The target is an ImmA/IrrE family metallo-endopeptidase from Lactobacillaceae: MNDILEELFKYIRSLGIEARLMQLSPFTPSACNPHTRRIAVNMNWYNKGELPFQVAHEIGHVLNEDDACILYYSTDVSKSKIEHAANSTALDLLIPIYFRDCDFENVNAANFMSKLAIPARMEEEVRNKLTVYFWGRQ

Our starting point is this 65-residue minibinder: MRRRRRRGEPMTEEEAAEFAADIVEPILRKARRLGRPVDDADELFRELYESALKYDWDDIEDFLR

Backbone model:
């Protein structure tokens, strides 16, 4: 889990995005300003397994140049096209990091999603992106 | 023009307020556009501000060390 965060932070650094590591309440999600390209990462988030996906989601907002960010944990926010696009970008970042040393025959999409707390409704998209990733690796 | 805070240099109250305001700005903008209360944005500002004043490291370089 920390190795995934390390790779995400290296990626943030390579893009010149400012990231600050915060100790907020355990229930305050990470946040960003996509316009100024700054991210506040809550290192105190209660679900440590979810933190890499949470960070990748905020990177997604910055890369997608979103005009507005959503602060709290409302599940209804995930229906927004903006929030879905940020989640899609987050998967594009995480899959190469998570699976770089994994052979195709050992891929377990359900374990990947469970370990990082990726919403179950994204399962088809995850499986499609995994197919593309391993095809492109050839 | 902002100066990058170095490790071991405390963030000033002005620097902490600027950072917190910057992170909260998109949330405030959305709340105002939708005609919604700003209480959650005000609470986030306070959390960010207090955290920015408490720690002796504030970026990913400290984590990557």
């Amino acid at each position: 889990m920390n190795d995934i965060l390390e790779e995400l932070f290296k990626y943030i650094r390579s893009l010149g995005i400012e990231a600050r590591l915060m100790q907020l309440s355990p229930f305050t999600p990470s946040a960003c300003n996509p316009h100024t390209r700054r991210i506040a990462v809550n290192m105190n988030w209660y679900n440590k397994g979810e933190l890499p996906f949470q960070v990748a989601h905020e990177i997604g907002h910055v890369l997608n140049e979103d005009d507005a960010c959503i602060l709290y944990y409302s599940t209804d926010v995930s229906k927004s096209k903006i929030e879905h696009a940020a989640n899609s970008t987050a998967l594009d970042l995480l899959i190469p990091i998570y699976f770089r040393d994994c052979d195709f025959e050992n891929v377990n999409a359900a374990n990947f999603m469970s370990k990082l707390a990726i919403p179950a409704r994204m399962e088809e998209e995850v499986r499609n992106k995994l197919t593309v990733y391993f095809w492109g690796r050839q | 023009m902002r100066r990058r805070r170095r490790r071991g240099e405390p963030m000033t109250e002005e620097e902490a307020a600027e950072f917190a305001a910057d992170i909260v700005e998109p949330i405030l903008r959305k709340a105002r556009r939708l005609g919604r209360p700003v209480d959650d944005a005000d609470e986030l500002f306070r959390e960010l501000y207090e955290s920015a004043l408490k720690y002796d490291w504030d970026d990913i370089e400290d984590f990557l060390r």

Let's look at the site. Binder helix 1 lies across target strands carrying Arg20, Met22, Cys32, Arg38 and Ala40. Helix 2 meets the target around Leu24, and helix 3 covers its Phe9, Leu21 and Met43. Every structure and binding outcome here is computed, not measured. We compare each candidate with the best design so far, the baseline, and keep its changes only if it does better.

## Candidate 1

The E25D/P26L/L48I/F63L variant is predicted to bind about as well as the baseline. Binder Leu63 retains only target Leu21 from the patch that phenylalanine covered. As the pose shifts, Leu26 and Asp25 reach target Tyr72 and Tyr73, perhaps compensating.

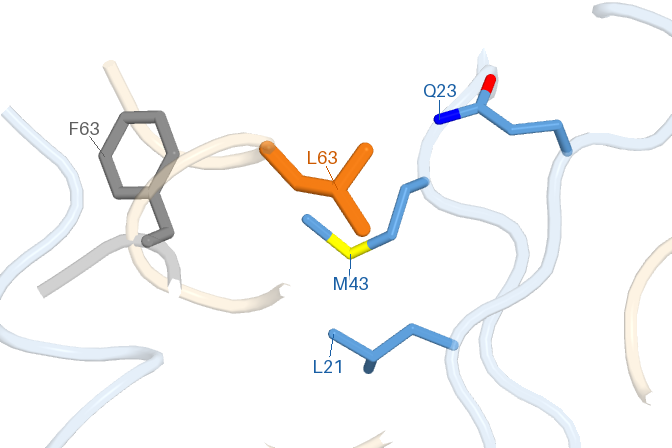
F63L near target Leu21, Gln23 and Met43, with the old binder overlaid on the new pose: old side chain gray, new orange, target residues blue. Each close-up shows one of several predicted models, with close polar atoms joined by dashes; the text counts only contacts that most of the models share.

## Candidate 2

With E18D/F19Y/D22E/E47I, predicted binding is greatly diminished. The shorter Asp18 loses the salt bridge to target Arg38, Glu22 gives up target Asn33, and Ile47 cannot make glutamate's hydrogen bonds to target Ser25 and Thr28. These polar losses may add up.

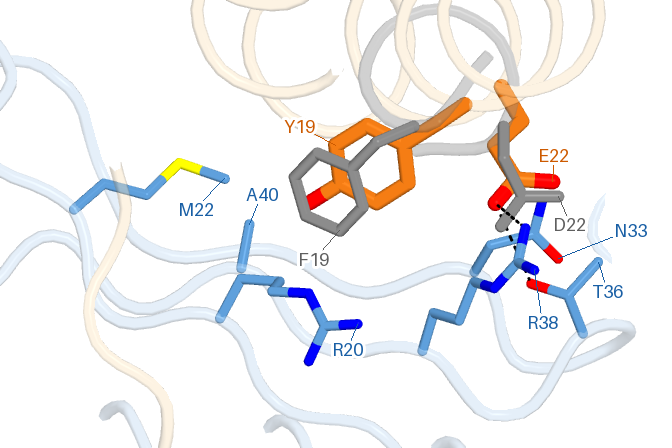
D22E and F19Y near target Met22, Asn33 and Arg38.

## Candidate 3

M11L/F19L/P26D/D59M is computed to be very unfavorable for binding. Binder Pro26 rested on target Asn33. Aspartate there hydrogen-bonds to the target's Cys32 backbone but approaches its Glu58, so charge repulsion is a plausible contributor.

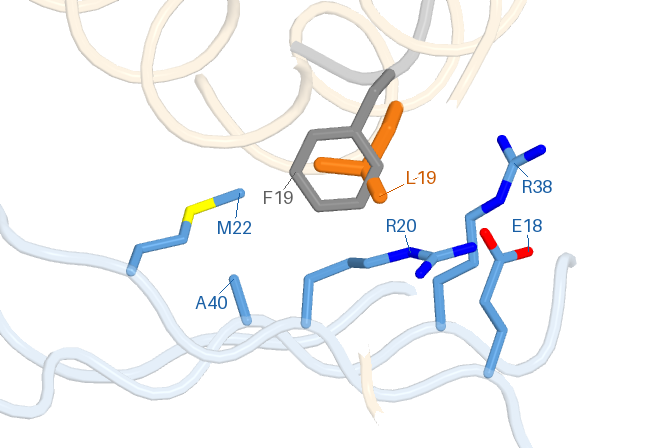
F19L near target Arg20, Met22 and Arg38.

## Candidate 4

With R2Y/F19N/Y55T/E61D present, the binder's hold is expected to stay about the same. Asn19 surrenders the ring's broad packing on the target strands, while Asp61 keeps the salt bridge to target Arg13. Apparently that ring is dispensable in this combination.

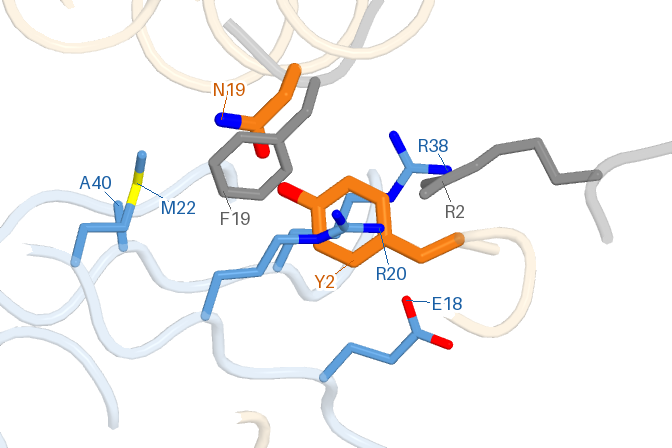
F19N and R2Y near target Arg20 and Met22.

## Candidate 5

If the binder acquires I27K/R29K/K30R/D59L, the complex is predicted to be far less stable. Binder Arg29 hydrogen-bonded to the target's Asp67 backbone, and Lys30 lay against target Ala68 and Ile70. The variant cannot be placed reliably, so we have no new contacts to interpret.

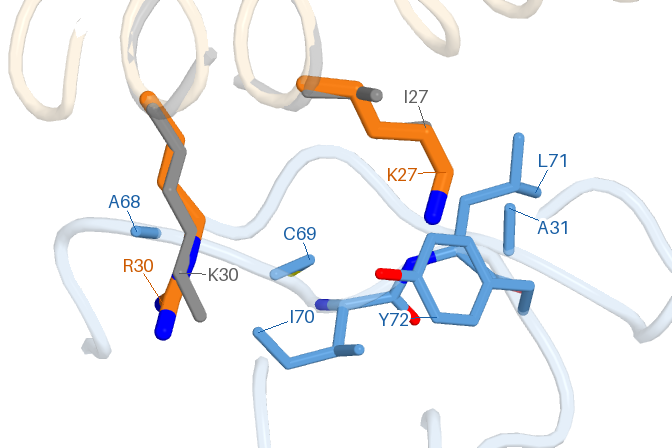
K30R and I27K overlaid on the earlier pose, near target Ala68, Ile70 and Leu71.

## Candidate 6

What R2V/F19L/I23L/E61N produces is essentially unaltered predicted binding. Leu23 keeps two of isoleucine's partners, target Arg38 and Ala40. Asn61 trades a salt bridge with target Arg13 for a hydrogen bond, suggesting the binder's charge there is optional.

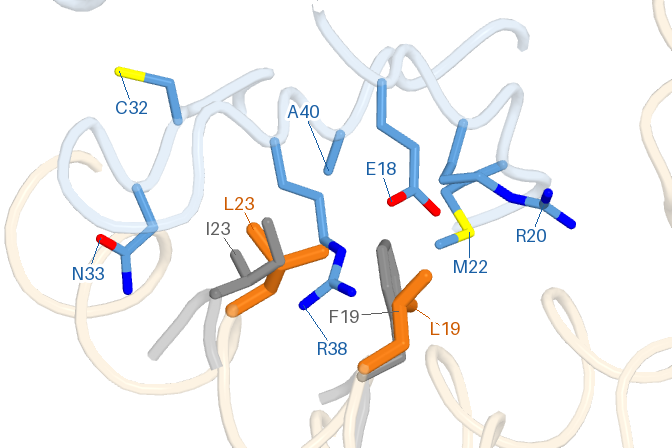
I23L and F19L near target Arg20, Arg38 and Ala40.

## Candidate 7

The P26L/R33Q/D40E/F63M variant is modelled as roughly equivalent to the baseline. Binder Leu26 and Gln33 gain packing against target Tyr72, but Met63 leaves the target's Leu5, Glu6 and Phe9. The gains and losses may cancel.

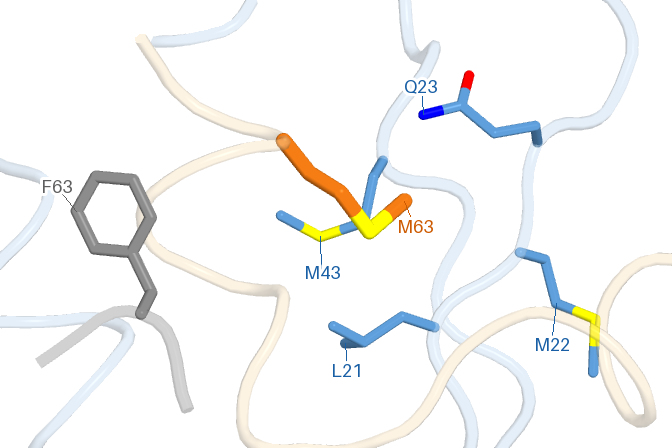
F63M near target Leu21, Gln23 and Met43, with the old binder overlaid on the new pose.

## Candidate 8

With I23L/R36Y/D39P/F63L, predicted binding is enhanced. Binder Arg36 had no lasting partner, whereas Tyr36 sets its aromatic ring against target Trp45. Leu23 stays on the target strands, and Leu63 retains target Leu21 and Met43. The pose also shifts, bringing binder Lys30 to target Pro29 and Ser30.

The aromatic pairing may help, but no change is tested alone. All four enter the new baseline.

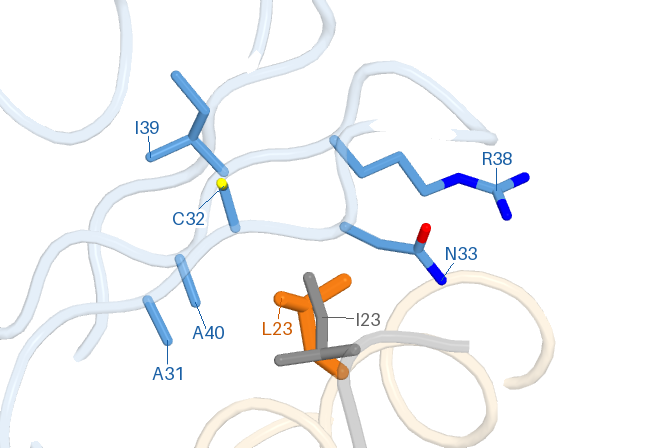
I23L near target Cys32, Arg38 and Ala40.

## Candidate 9

R33K/Y36F/L44Y/S51A is predicted to be strongly unfavorable. Phe36 still meets target Trp45, but Ala51 lacks the hydroxyl that bonded to the target's Gln23 backbone. The bulkier Tyr44 also moves from target Leu24 to Thr28, possibly unsettling helix 2.

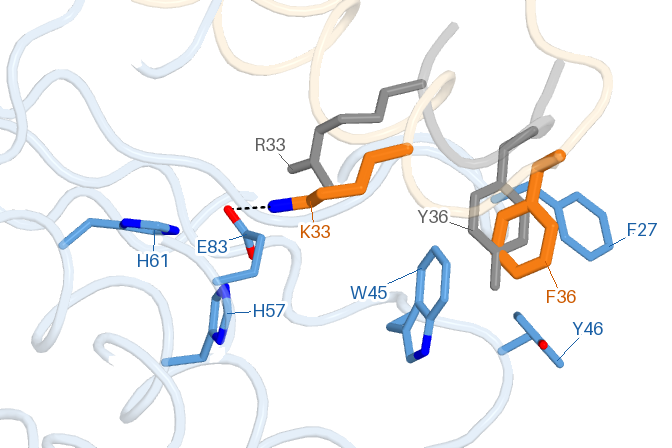
Y36F and R33K near target Trp45 and Glu83.

## Candidate 10

Given F19L/K30L/A31Q/Y55W, the binder's hold is expected to loosen sharply. Leucine cannot reproduce binder Lys30's salt bridge to target Glu58. That may matter, but no trustworthy arrangement emerges to show us.

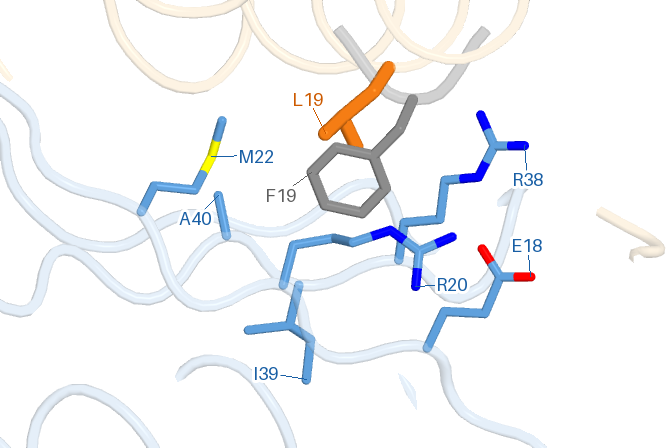
F19L near target Arg20, Met22 and Arg38.

## Candidate 11

Assuming the binder acquires E18S/D22L/S51D/Y55M, the modelled complex is about as stable as before. Leu22 sacrifices the salt bridge to target Arg38 yet still packs against it, and Asp51 preserves serine's hydrogen bond to the target's Gln23 backbone. That salt bridge seems replaceable here.

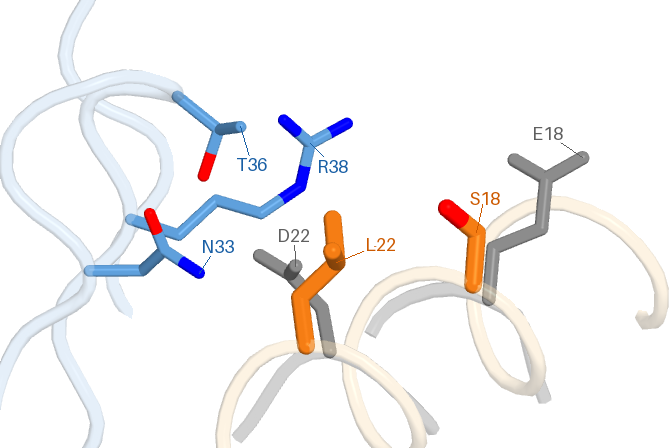
D22L and E18S near target Asn33, Thr36 and Arg38.

## Candidate 12

What I27A/L44I/D56S/W57D produces is weaker predicted binding. Binder Trp57 lay on target Phe9 and Arg13; aspartate instead pairs with target Arg20. Meanwhile, Ile44 loses target Leu24. The new charge pair may not repay the lost packing.

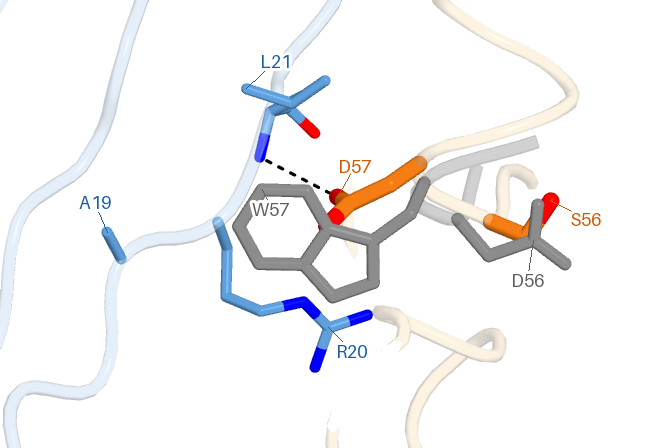
W57D and D56S near target Arg20 and Leu21, with the old binder overlaid on the new pose.

## Candidate 13

The E18I/L44G/E47G/L63A variant is predicted to be a far weaker binder than the baseline. Gly44 has no side chain to cover target Leu24, and Ala63 loses target Met43 and only grazes Leu21. Two glycines could also destabilize binder helix 2.

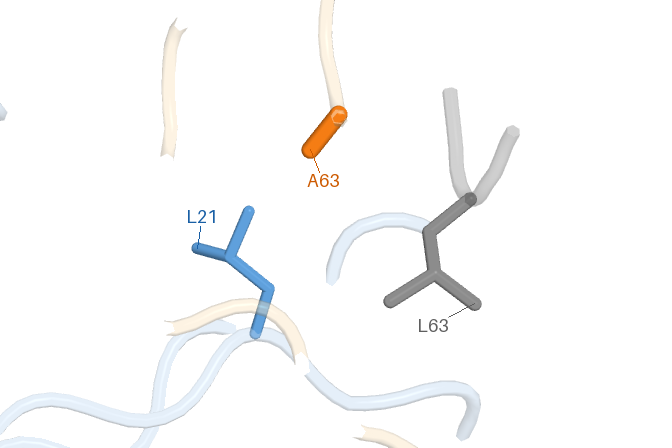
L63A near target Leu21, with the old binder overlaid on the new pose.

## Candidate 14

With L23I/Y36R/L48I/D59R, computed binding is diminished. Ile23 exchanges target Arg38 for Asn33, while Arg36 keeps target Trp45 and adds Tyr46. These contacts don't readily explain the decline, although binder Leu44 does slip off target Leu24.

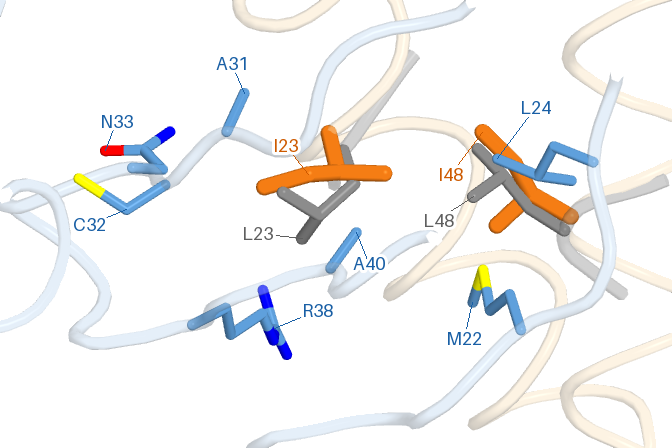
L23I and L48I near target Met22, Leu24 and Cys32.

## Candidate 15

M11E/L23E/R33N/L64I is predicted to be highly unfavorable. Glu23 would put a charge where leucine covered target Cys32 and Ala40, and Asn33 on the binder cannot keep arginine's salt bridge to target Glu83. Without a dependable pose, both explanations remain tentative.

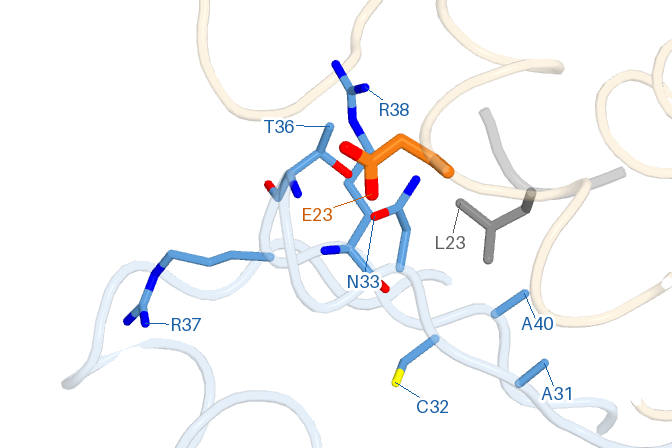
L23E overlaid on the earlier pose, near target Cys32, Arg38 and Ala40.

## Candidate 16

With D22M/P39V/L63R/L64Q present, the binder's hold is expected to loosen greatly. The two leucines covered a largely hydrophobic patch including target Leu5, Leu21 and Met43. Their polar replacements leave it, which probably contributes.

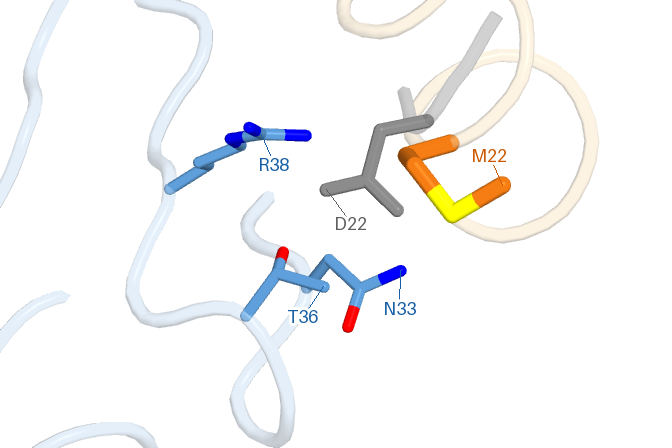
D22M near target Asn33, Thr36 and Arg38.

## Candidate 17

If the binder acquires R7P/P26I/L48A/W57D, the complex is predicted to be more stable. Ile26 reaches target Asn33 and Tyr72, where proline met Cys32. Asp57 gives up target Phe9 but forms a salt bridge with Arg13, and Ala48 relinquishes most packing on target Met22 and Leu24.

All four enter the baseline. Remember that W57D also appears in candidate 12, with a different partner and the opposite outcome, so we cannot credit it alone.

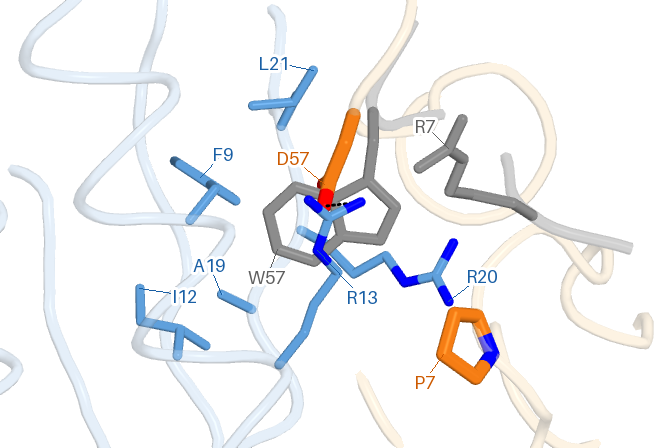
W57D and R7P near target Phe9, Arg13 and Arg20.

## Candidate 18

What A31L/D59E/I60N/L63H produces is much weaker predicted binding. Asn60 abandons isoleucine's contacts with target Glu6, Phe9 and Leu21, while His63 loses target Gln23 and Met43. Again, polar side chains seem poorly suited to this patch.

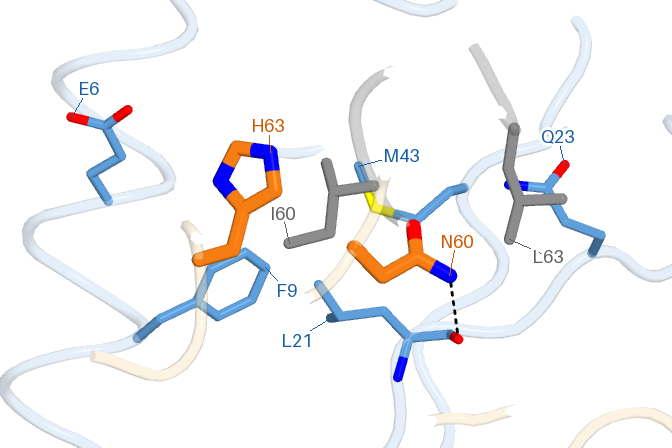
L63H and I60N near target Phe9, Leu21 and Met43, with the old binder overlaid on the new pose.

## Candidate 19

The F19D/R29S/K30R/Y55F variant is modelled as a far weaker binder than the baseline. Asp19 gains salt bridges to target Arg20 and Arg38, and Arg30 adds one to target Glu83. However, Asp19 packs less broadly and Ser29 loses target Tyr73. The cause is unresolved, but extra charge pairs are evidently no guarantee.

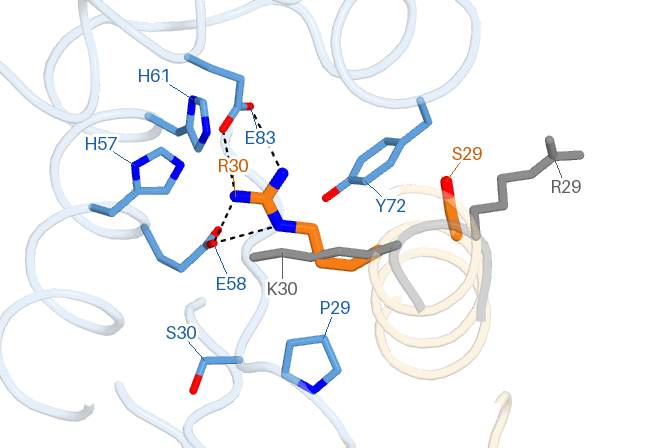
K30R and R29S near target Glu58, Tyr72 and Glu83.

## The resulting design

The best design overall is candidate 17, carrying R7P/I23L/P26I/R36Y/D39P/L48A/W57D/F63L: MRRRRRPGEPMTEEEAAEFAADLVEIILRKARRLGYPVPDADELFREAYESALKYDDDDIEDLLR

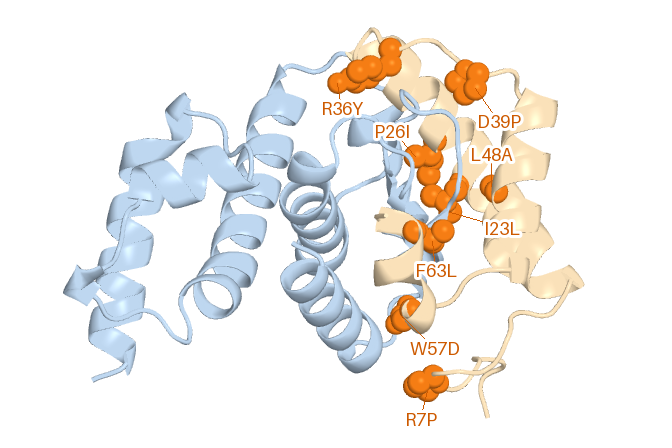
The whole final complex, with the target pale blue, the binder pale orange and changed side chains as orange spheres.

Its interface is confidently modelled, and it is predicted to bind better than the start. So what does this target want? Because changes come in groups, our answers are inferences.

The predictions favor hydrophobic binder residues at 60, 63 and 64, over target Leu5, Phe9, Leu21 and Met43. They favor leucine at 23 against target Cys32 and Ala40, and at 44 against target Leu24. An aliphatic residue at 26 near target Tyr72 and tyrosine at 36 on target Trp45 accompany the gains. Binder Phe19 and Asp22 make broad contacts, though each can be replaced in some combinations.

Among polar contacts, the predictions favor keeping binder Lys30 by target Glu58, and a side chain at 51 that hydrogen-bonds to the target's Gln23 backbone. They argue against acids at binder positions 23 and 26, glycines in helix 2, and tiny or polar replacements on the hydrophobic face of helix 3.